The target is ribosomal large subunit pseudouridine synthase A from Planctomycetota.

Target sequence: MNRPQSPEPLRIVWDGESMVAIEKPAGVLTQAPKHIDSVERRLREQLAGRSDYVAMVHRLDRGVSGILLVAIRKRVARLLSDQFVTRKVQKKYLAVVSGRPDPSEQVWVDYLRKIPNEARAERCEAMDLDAKRAETHMQWVRDFPDHDCSLLRLTPVTGRMHQLRVQAAKRGHPILGDLTYGGHVNPAVHESLPADRILLHAEAISFHDPRNGARITVECPLEIPTFLG
Starting binder: DEEEEEERIRRVQRAMIDLLDELDDDSNLLQAGDNEYEFRFPSNGNKATLVIDLDKVNEDDDDLFIRVKNGDDDDDEVDRIVRSFRRRLR

Every structure here, and every verdict on binding, comes from a structure prediction model; nothing has been measured in an assay.

The first design carries two mutations, N28K and R87K, and ranks about level with the starting binder, which remains the parent. Asn28, on the binder's first strand, packs on target Ser81 and hydrogen-bonds to it; Lys28 keeps only the hydrogen bond. Arg87, in the second helix, packs on target Asn117 and hydrogen-bonds to it; Lys87 keeps only the packing. Elsewhere, binder Asp24 loses its salt bridge with target Lys114, while Asp25 gains one with target Lys91. These exchanges may roughly cancel, which would fit the level result.

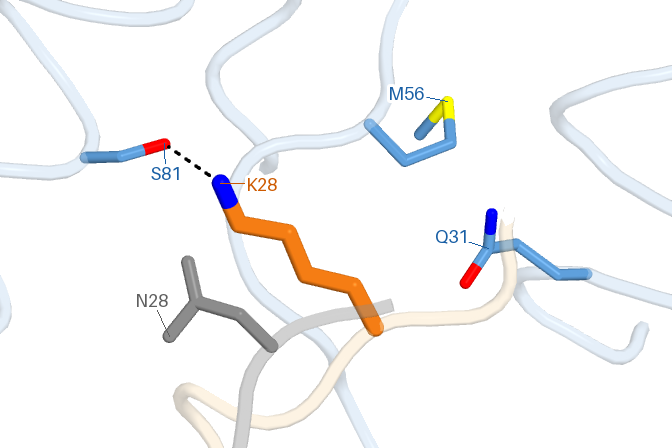
N28K beside target residues Gln31, Met56 and Ser81 (blue), with the old side chain in gray, the new one in orange, and the old binder laid onto the new pose. Only one of the repeated predictions is pictured each time, with dashes for its possible hydrogen bonds; some don't hold up in repeat predictions, and the text doesn't count them.

R40M is the next mutation, and the modelled interface neither improves nor deteriorates to speak of, so the parent stays. Arg40, on the second strand, forms a salt bridge with target Asp82 and packs on target Val85. Met40 does neither, and makes only slight contact with target Ser81. Methionine has no charge to offer Asp82, so a loss might be expected; the contacts don't explain why none appears.

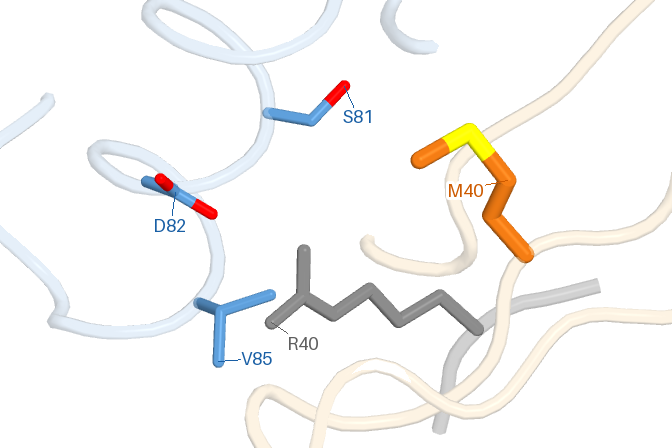
R40M beside target residues Ser81, Asp82 and Val85.

N28W and R80H go in together, and the design ranks worse than the parent, which is kept. In the parent, Asn28 holds its contacts with target Ser81, while Arg80, in the second helix, forms a salt bridge with target Asp130 and lies near the like charge of target Lys132. The model gives no trustworthy placement for the mutant, so its new contacts can't be read. Tryptophan is much bulkier than asparagine, and histidine is a weaker partner for an aspartate than arginine is; either change could contribute, and this design can't separate them.

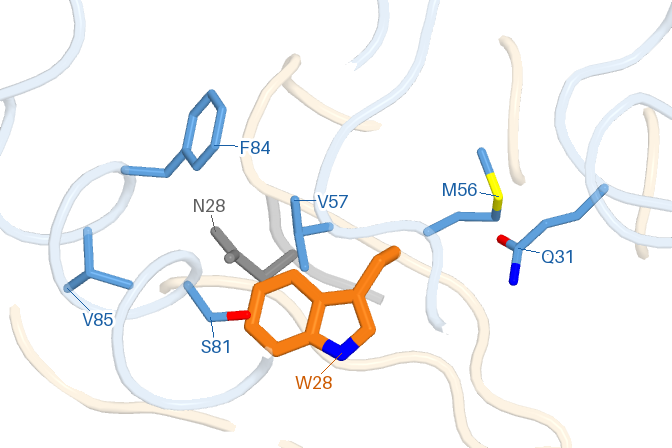
N28W beside target residues Gln31, Met56, Val57, Ser81, Phe84 and Val85, with the variant laid onto the earlier design's pose.

With N28L alone, the predicted result is essentially unchanged, and the parent stands. Leucine is close to asparagine in size but can't hydrogen-bond through its side chain, so the bond to target Ser81 should be gone. The mutant's pose is too uncertain to show what replaces it. Perhaps that single bond counts for little in this parent.

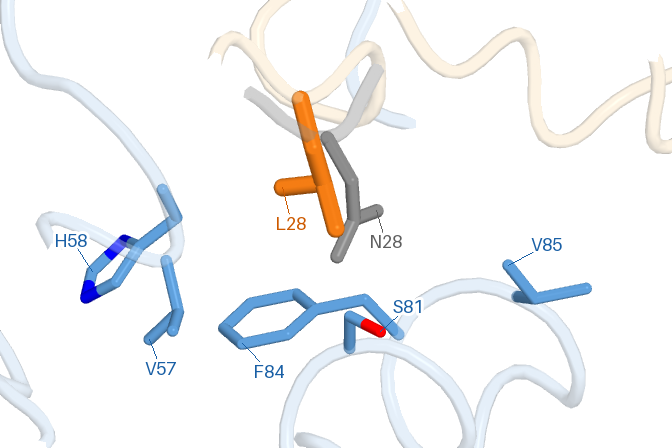
N28L beside target residues Val57, His58, Ser81, Phe84 and Val85.

The next design combines D26A with E77N and is predicted to impair binding, so neither mutation is carried forward. Asp26 lies in the loop after the first helix, where it packs on target Gly159 and the two backbones hydrogen-bond. Glu77, in the second helix, forms a salt bridge with target Lys132. The mutant's placement is unreliable, but each mutation removes a negative charge, and asparagine can't form the salt bridge that Glu77 makes. That may explain some of the loss, though the share due to each mutation is unknown.

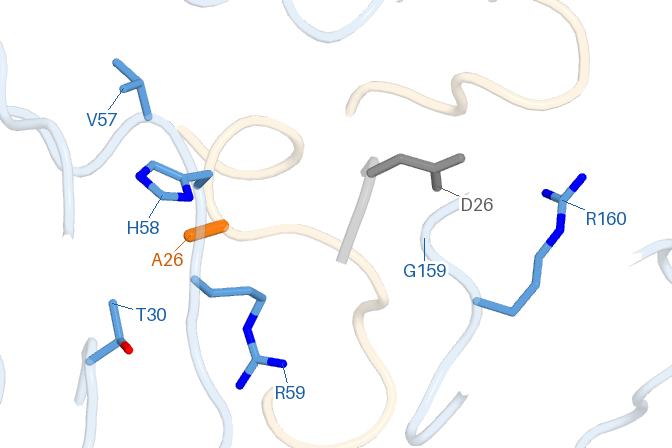
D26A beside target residues Thr30, Val57, His58, Arg59, Gly159 and Arg160, with the variant laid onto the earlier design's pose.

D25Q and D26N change two neighbours in the same loop, and the design ranks worse; the parent is unchanged. Asp25 and Asp26 both pack on target Gly159 and pair with it backbone to backbone, and Asp25 also lies near the like charge of target Asp61. Neutral side chains should ease that repulsion, yet the prediction still falls. The mutant has no dependable pose, and the parent's contacts alone don't account for the loss.

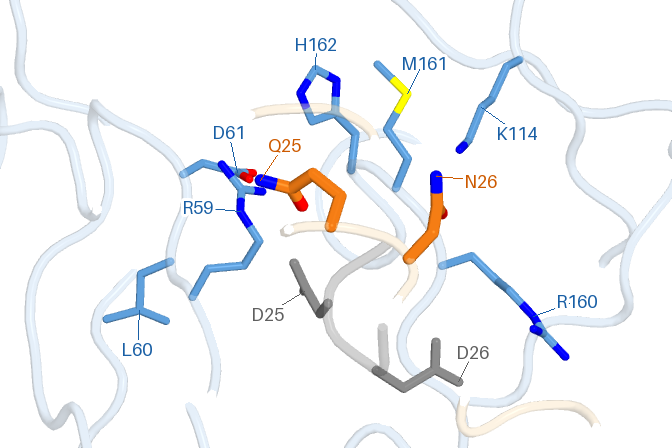
D25Q and D26N beside target residues Arg59, Leu60, Asp61, Lys114, Arg160, Met161 and His162.

D26N returns, this time with L29R, and again the modelled interface deteriorates, leaving the parent in place. Leu29, at the start of the first strand, packs on target Gln31, while Asp26 keeps its place against target Gly159. The variant's contacts can't be resolved with confidence. Arginine puts a long, charged side chain where a nonpolar one was packed, a plausible source of trouble, but D26N may share the blame.

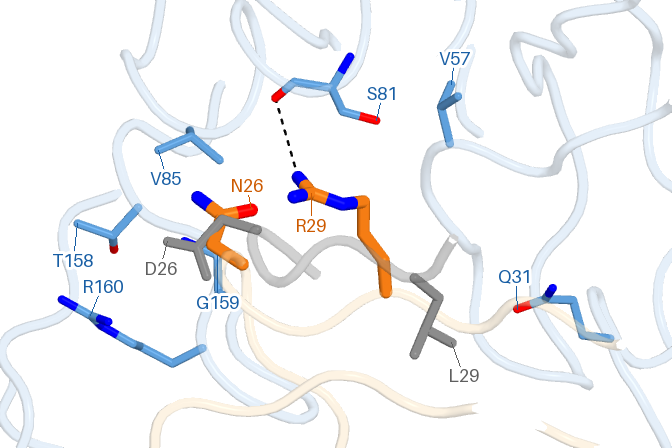
D26N and L29R beside target residues Gln31, Val57, Ser81, Val85, Thr158, Gly159 and Arg160.

D24N and D25P make the next pair, with a predicted loss against the parent, which is retained. Asp24 has the richest set of contacts in the loop: salt bridges with target Lys114 and Lys132, packing on target Arg160, and a side-chain hydrogen bond to the backbone of target Met161. Asp25 pairs with the backbone of target Gly159. No firm pose emerges for the mutant. Asn24 is uncharged and can't keep the salt bridges, which probably hurts, although the proline beside it may matter too.

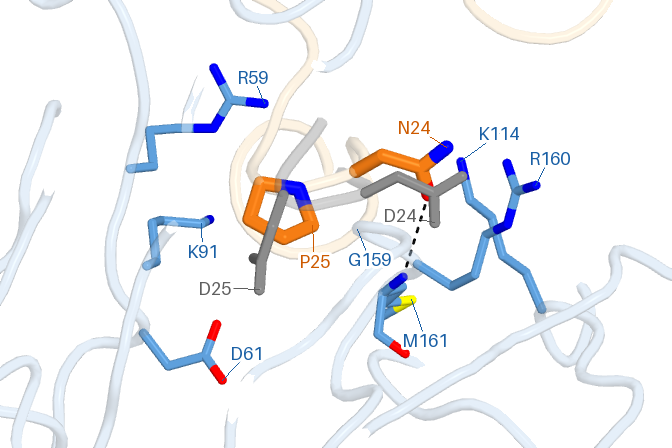
D25P and D24N beside target residues Arg59, Asp61, Lys91, Lys114, Gly159, Arg160 and Met161.

K47V is a single mutation on the third strand, and it ranks far better, so it becomes the new parent. Lys47 has no steady contact with the target; Val47 packs on target Val85. The binder also shifts its pose. Ile17 now packs on target Gln31 and Ala32, and Leu20 on target Arg59, while Gln13 and Met16 let go of target Pro33. A nonpolar side chain suits a nonpolar neighbour such as Val85, which may be part of the gain; the shift could supply the rest.

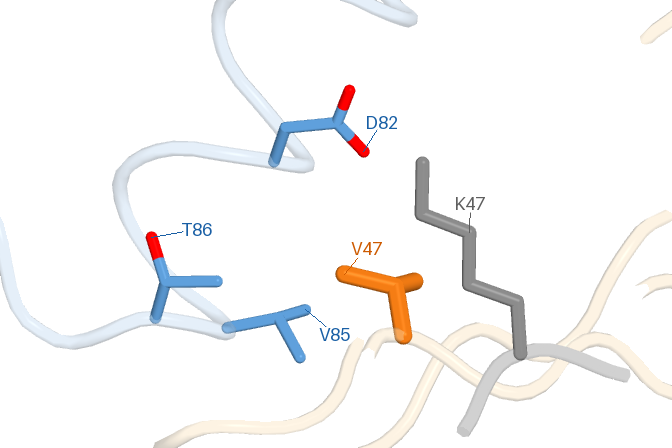
K47V beside target residues Asp82, Val85 and Thr86, with the old binder laid onto the new pose.

P42R, tried on the Val47 parent, ranks far worse and is dropped. Pro42, on the second strand, packs on target Val85, the same residue that Val47 touches. The model doesn't commit to a position for the mutant. Arginine is long and charged, so it is probably a poor replacement for a compact nonpolar residue beside a valine.

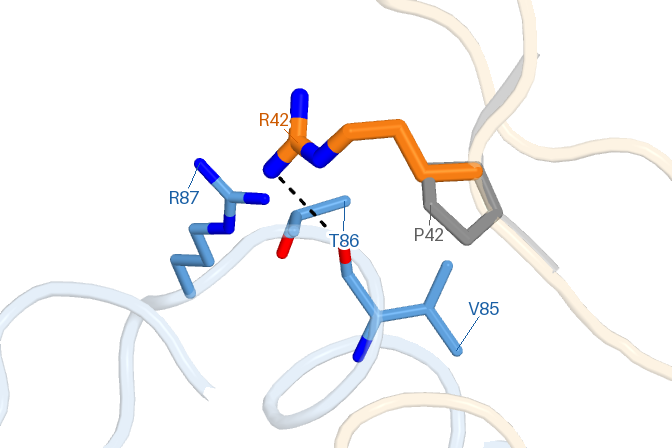
P42R beside target residues Val85, Thr86 and Arg87.

N28D brings a large predicted loss, and the parent stays. In the shifted pose, Asn28 does more than it did at first: its side chain hydrogen-bonds to the backbone of target Val57 and to target Ser81, and it packs on Val57. Aspartate is almost the same size but negatively charged, so the charge, rather than the bulk, may disturb these contacts. The mutant's own pose is too unsure to confirm this.

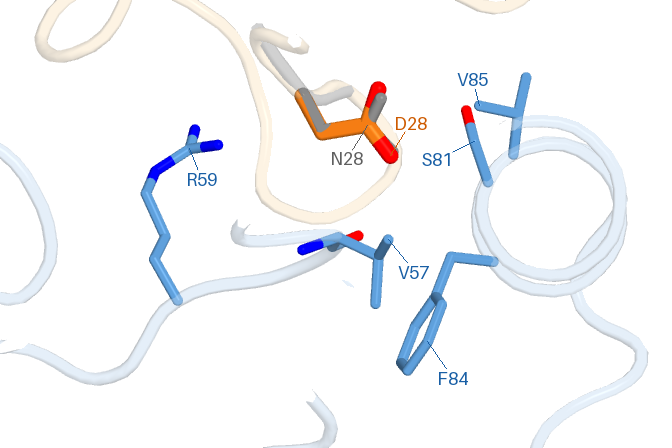
N28D beside target residues Val57, Arg59, Ser81, Phe84 and Val85, with the variant laid onto the earlier design's pose.

R40N is also predicted to impair binding badly, and it is not kept. In this parent, Arg40 forms a salt bridge with target Asp82 and hydrogen-bonds to target Ser81, despite lying near the like charge of target Arg78. Asn40 only grazes Ser81 and Val85, and binder Ser27 loses its backbone hydrogen bond to target Arg59. Asparagine is shorter and uncharged, so it can't replace the salt bridge. R40M lost that bridge too and ranked level, but in the earlier parent, where Arg40 had no hydrogen bond to Ser81.

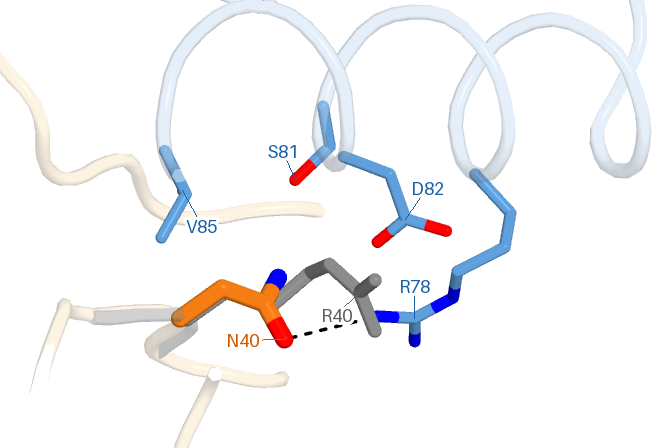
R40N beside target residues Arg78, Ser81, Asp82 and Val85.

N28K comes back, now paired with Q31R, and the design ranks far worse than the parent, which holds. Lys28 still packs on target Val57 and Ser81, and adds His58 and Phe84, but loses both of Asn28's hydrogen bonds. Gln31, on the same strand, hydrogen-bonds to target Arg44; Arg31 instead sets a like charge near it, while keeping its backbone bond to target Tyr53. Asp24 and Ser27 of the binder also lose their backbone bonds to target Arg59. Repulsion at Arg44 may contribute, but the two mutations aren't separated.

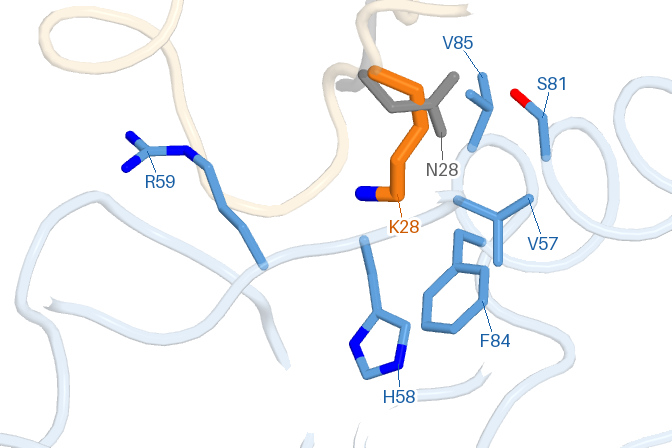
N28K beside target residues Val57, His58, Arg59, Ser81, Phe84 and Val85.

I17H and D21Y, both in the first helix, go in together; the design ranks better and becomes the parent. His17 keeps the packing of Ile17 on target Gln31, Ala32 and Pro33. Asp21 hardly meets the target, whereas Tyr21 packs on target Leu29 and Arg59 and hydrogen-bonds through its side chain to the backbone of Gln31. The new contacts are all at Tyr21, whose large aromatic ring can cover more surface, but the pair was tested only as a pair.

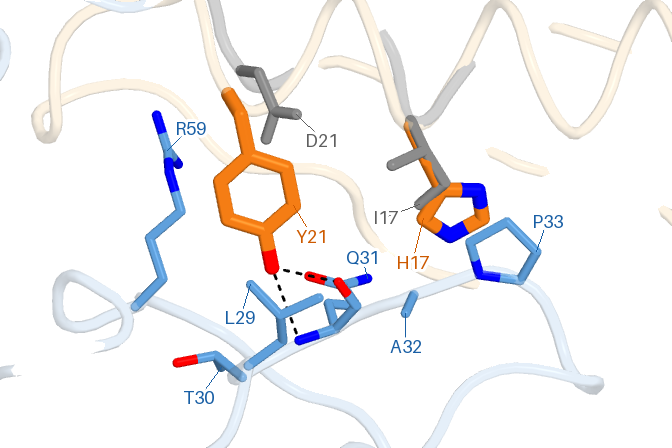
I17H and D21Y beside target residues Leu29, Thr30, Gln31, Ala32, Pro33 and Arg59.

L30I and P42R are placed on this newest parent, and the predicted loss is large, so neither is kept. Leu30, on the first strand, packs on target Ala77; Ile30 packs on target Val57 instead. Arg42 hydrogen-bonds to the backbone of target Val85 but sits against target Arg87, a like charge. The pose shifts, and Arg40 no longer packs on target Ser81. P42R alone was also far worse in the previous parent, so it is a likely cause here; the effect of L30I remains unknown.

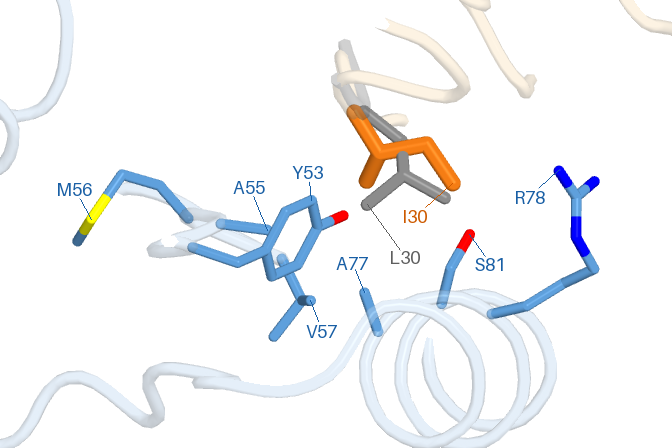
L30I beside target residues Tyr53, Ala55, Met56, Val57, Ala77, Arg78 and Ser81.

The best design is therefore the one carrying K47V, I17H and D21Y, and it ranks far better than the starting binder.

Final binder: DEEEEEERIRRVQRAMHDLLYELDDDSNLLQAGDNEYEFRFPSNGNVATLVIDLDKVNEDDDDLFIRVKNGDDDDDEVDRIVRSFRRRLR

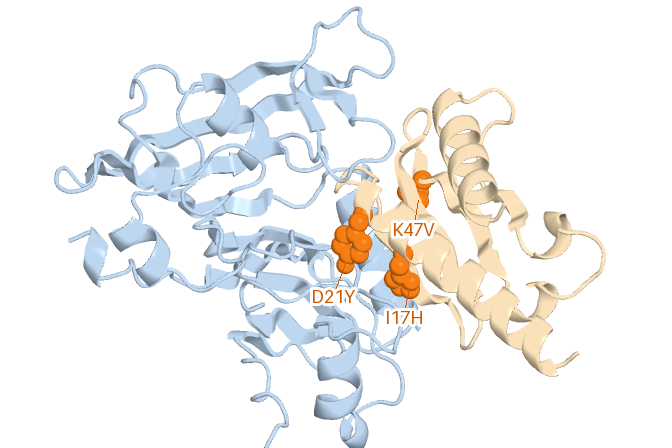
The whole final complex, with the target in pale blue, the binder in pale orange, and the side chains that differ from the start shown as orange spheres.

What this target wants, as far as the predictions go, begins at its Val85. They favor compact nonpolar side chains there: valine at binder position 47 and proline at 42, where arginine is best avoided. Beside it, position 40 favors arginine, which reaches Asp82 and Ser81. Asparagine fails there in the improved pose; methionine was tolerated, but only in the earlier one.

Position 28 favors a small, neutral, polar asparagine for Val57 and Ser81. Aspartate is clearly disfavored in the improved pose. Leucine made no difference in the first pose, so the preference depends on how the binder sits. Glutamine at 31 suits Arg44, and arginine there is a doubtful choice, though it was tested only alongside N28K.

The loop at 24 to 26 is best left acidic. Asp24 meets Lys114, Lys132 and Arg160, while Asp25 and Asp26 lie close to Gly159 and Arg87. Every change in this loop ranked worse, but always as one of a pair, so the advice covers the loop rather than any single residue. Glu77, which pairs with Lys132, deserves the same caution for the same reason.

On the first helix, the predictions favor histidine at 17 with tyrosine at 21, against the stretch from Leu29 to Pro33 and Arg59. The contacts point to the tyrosine, but only the pair has support.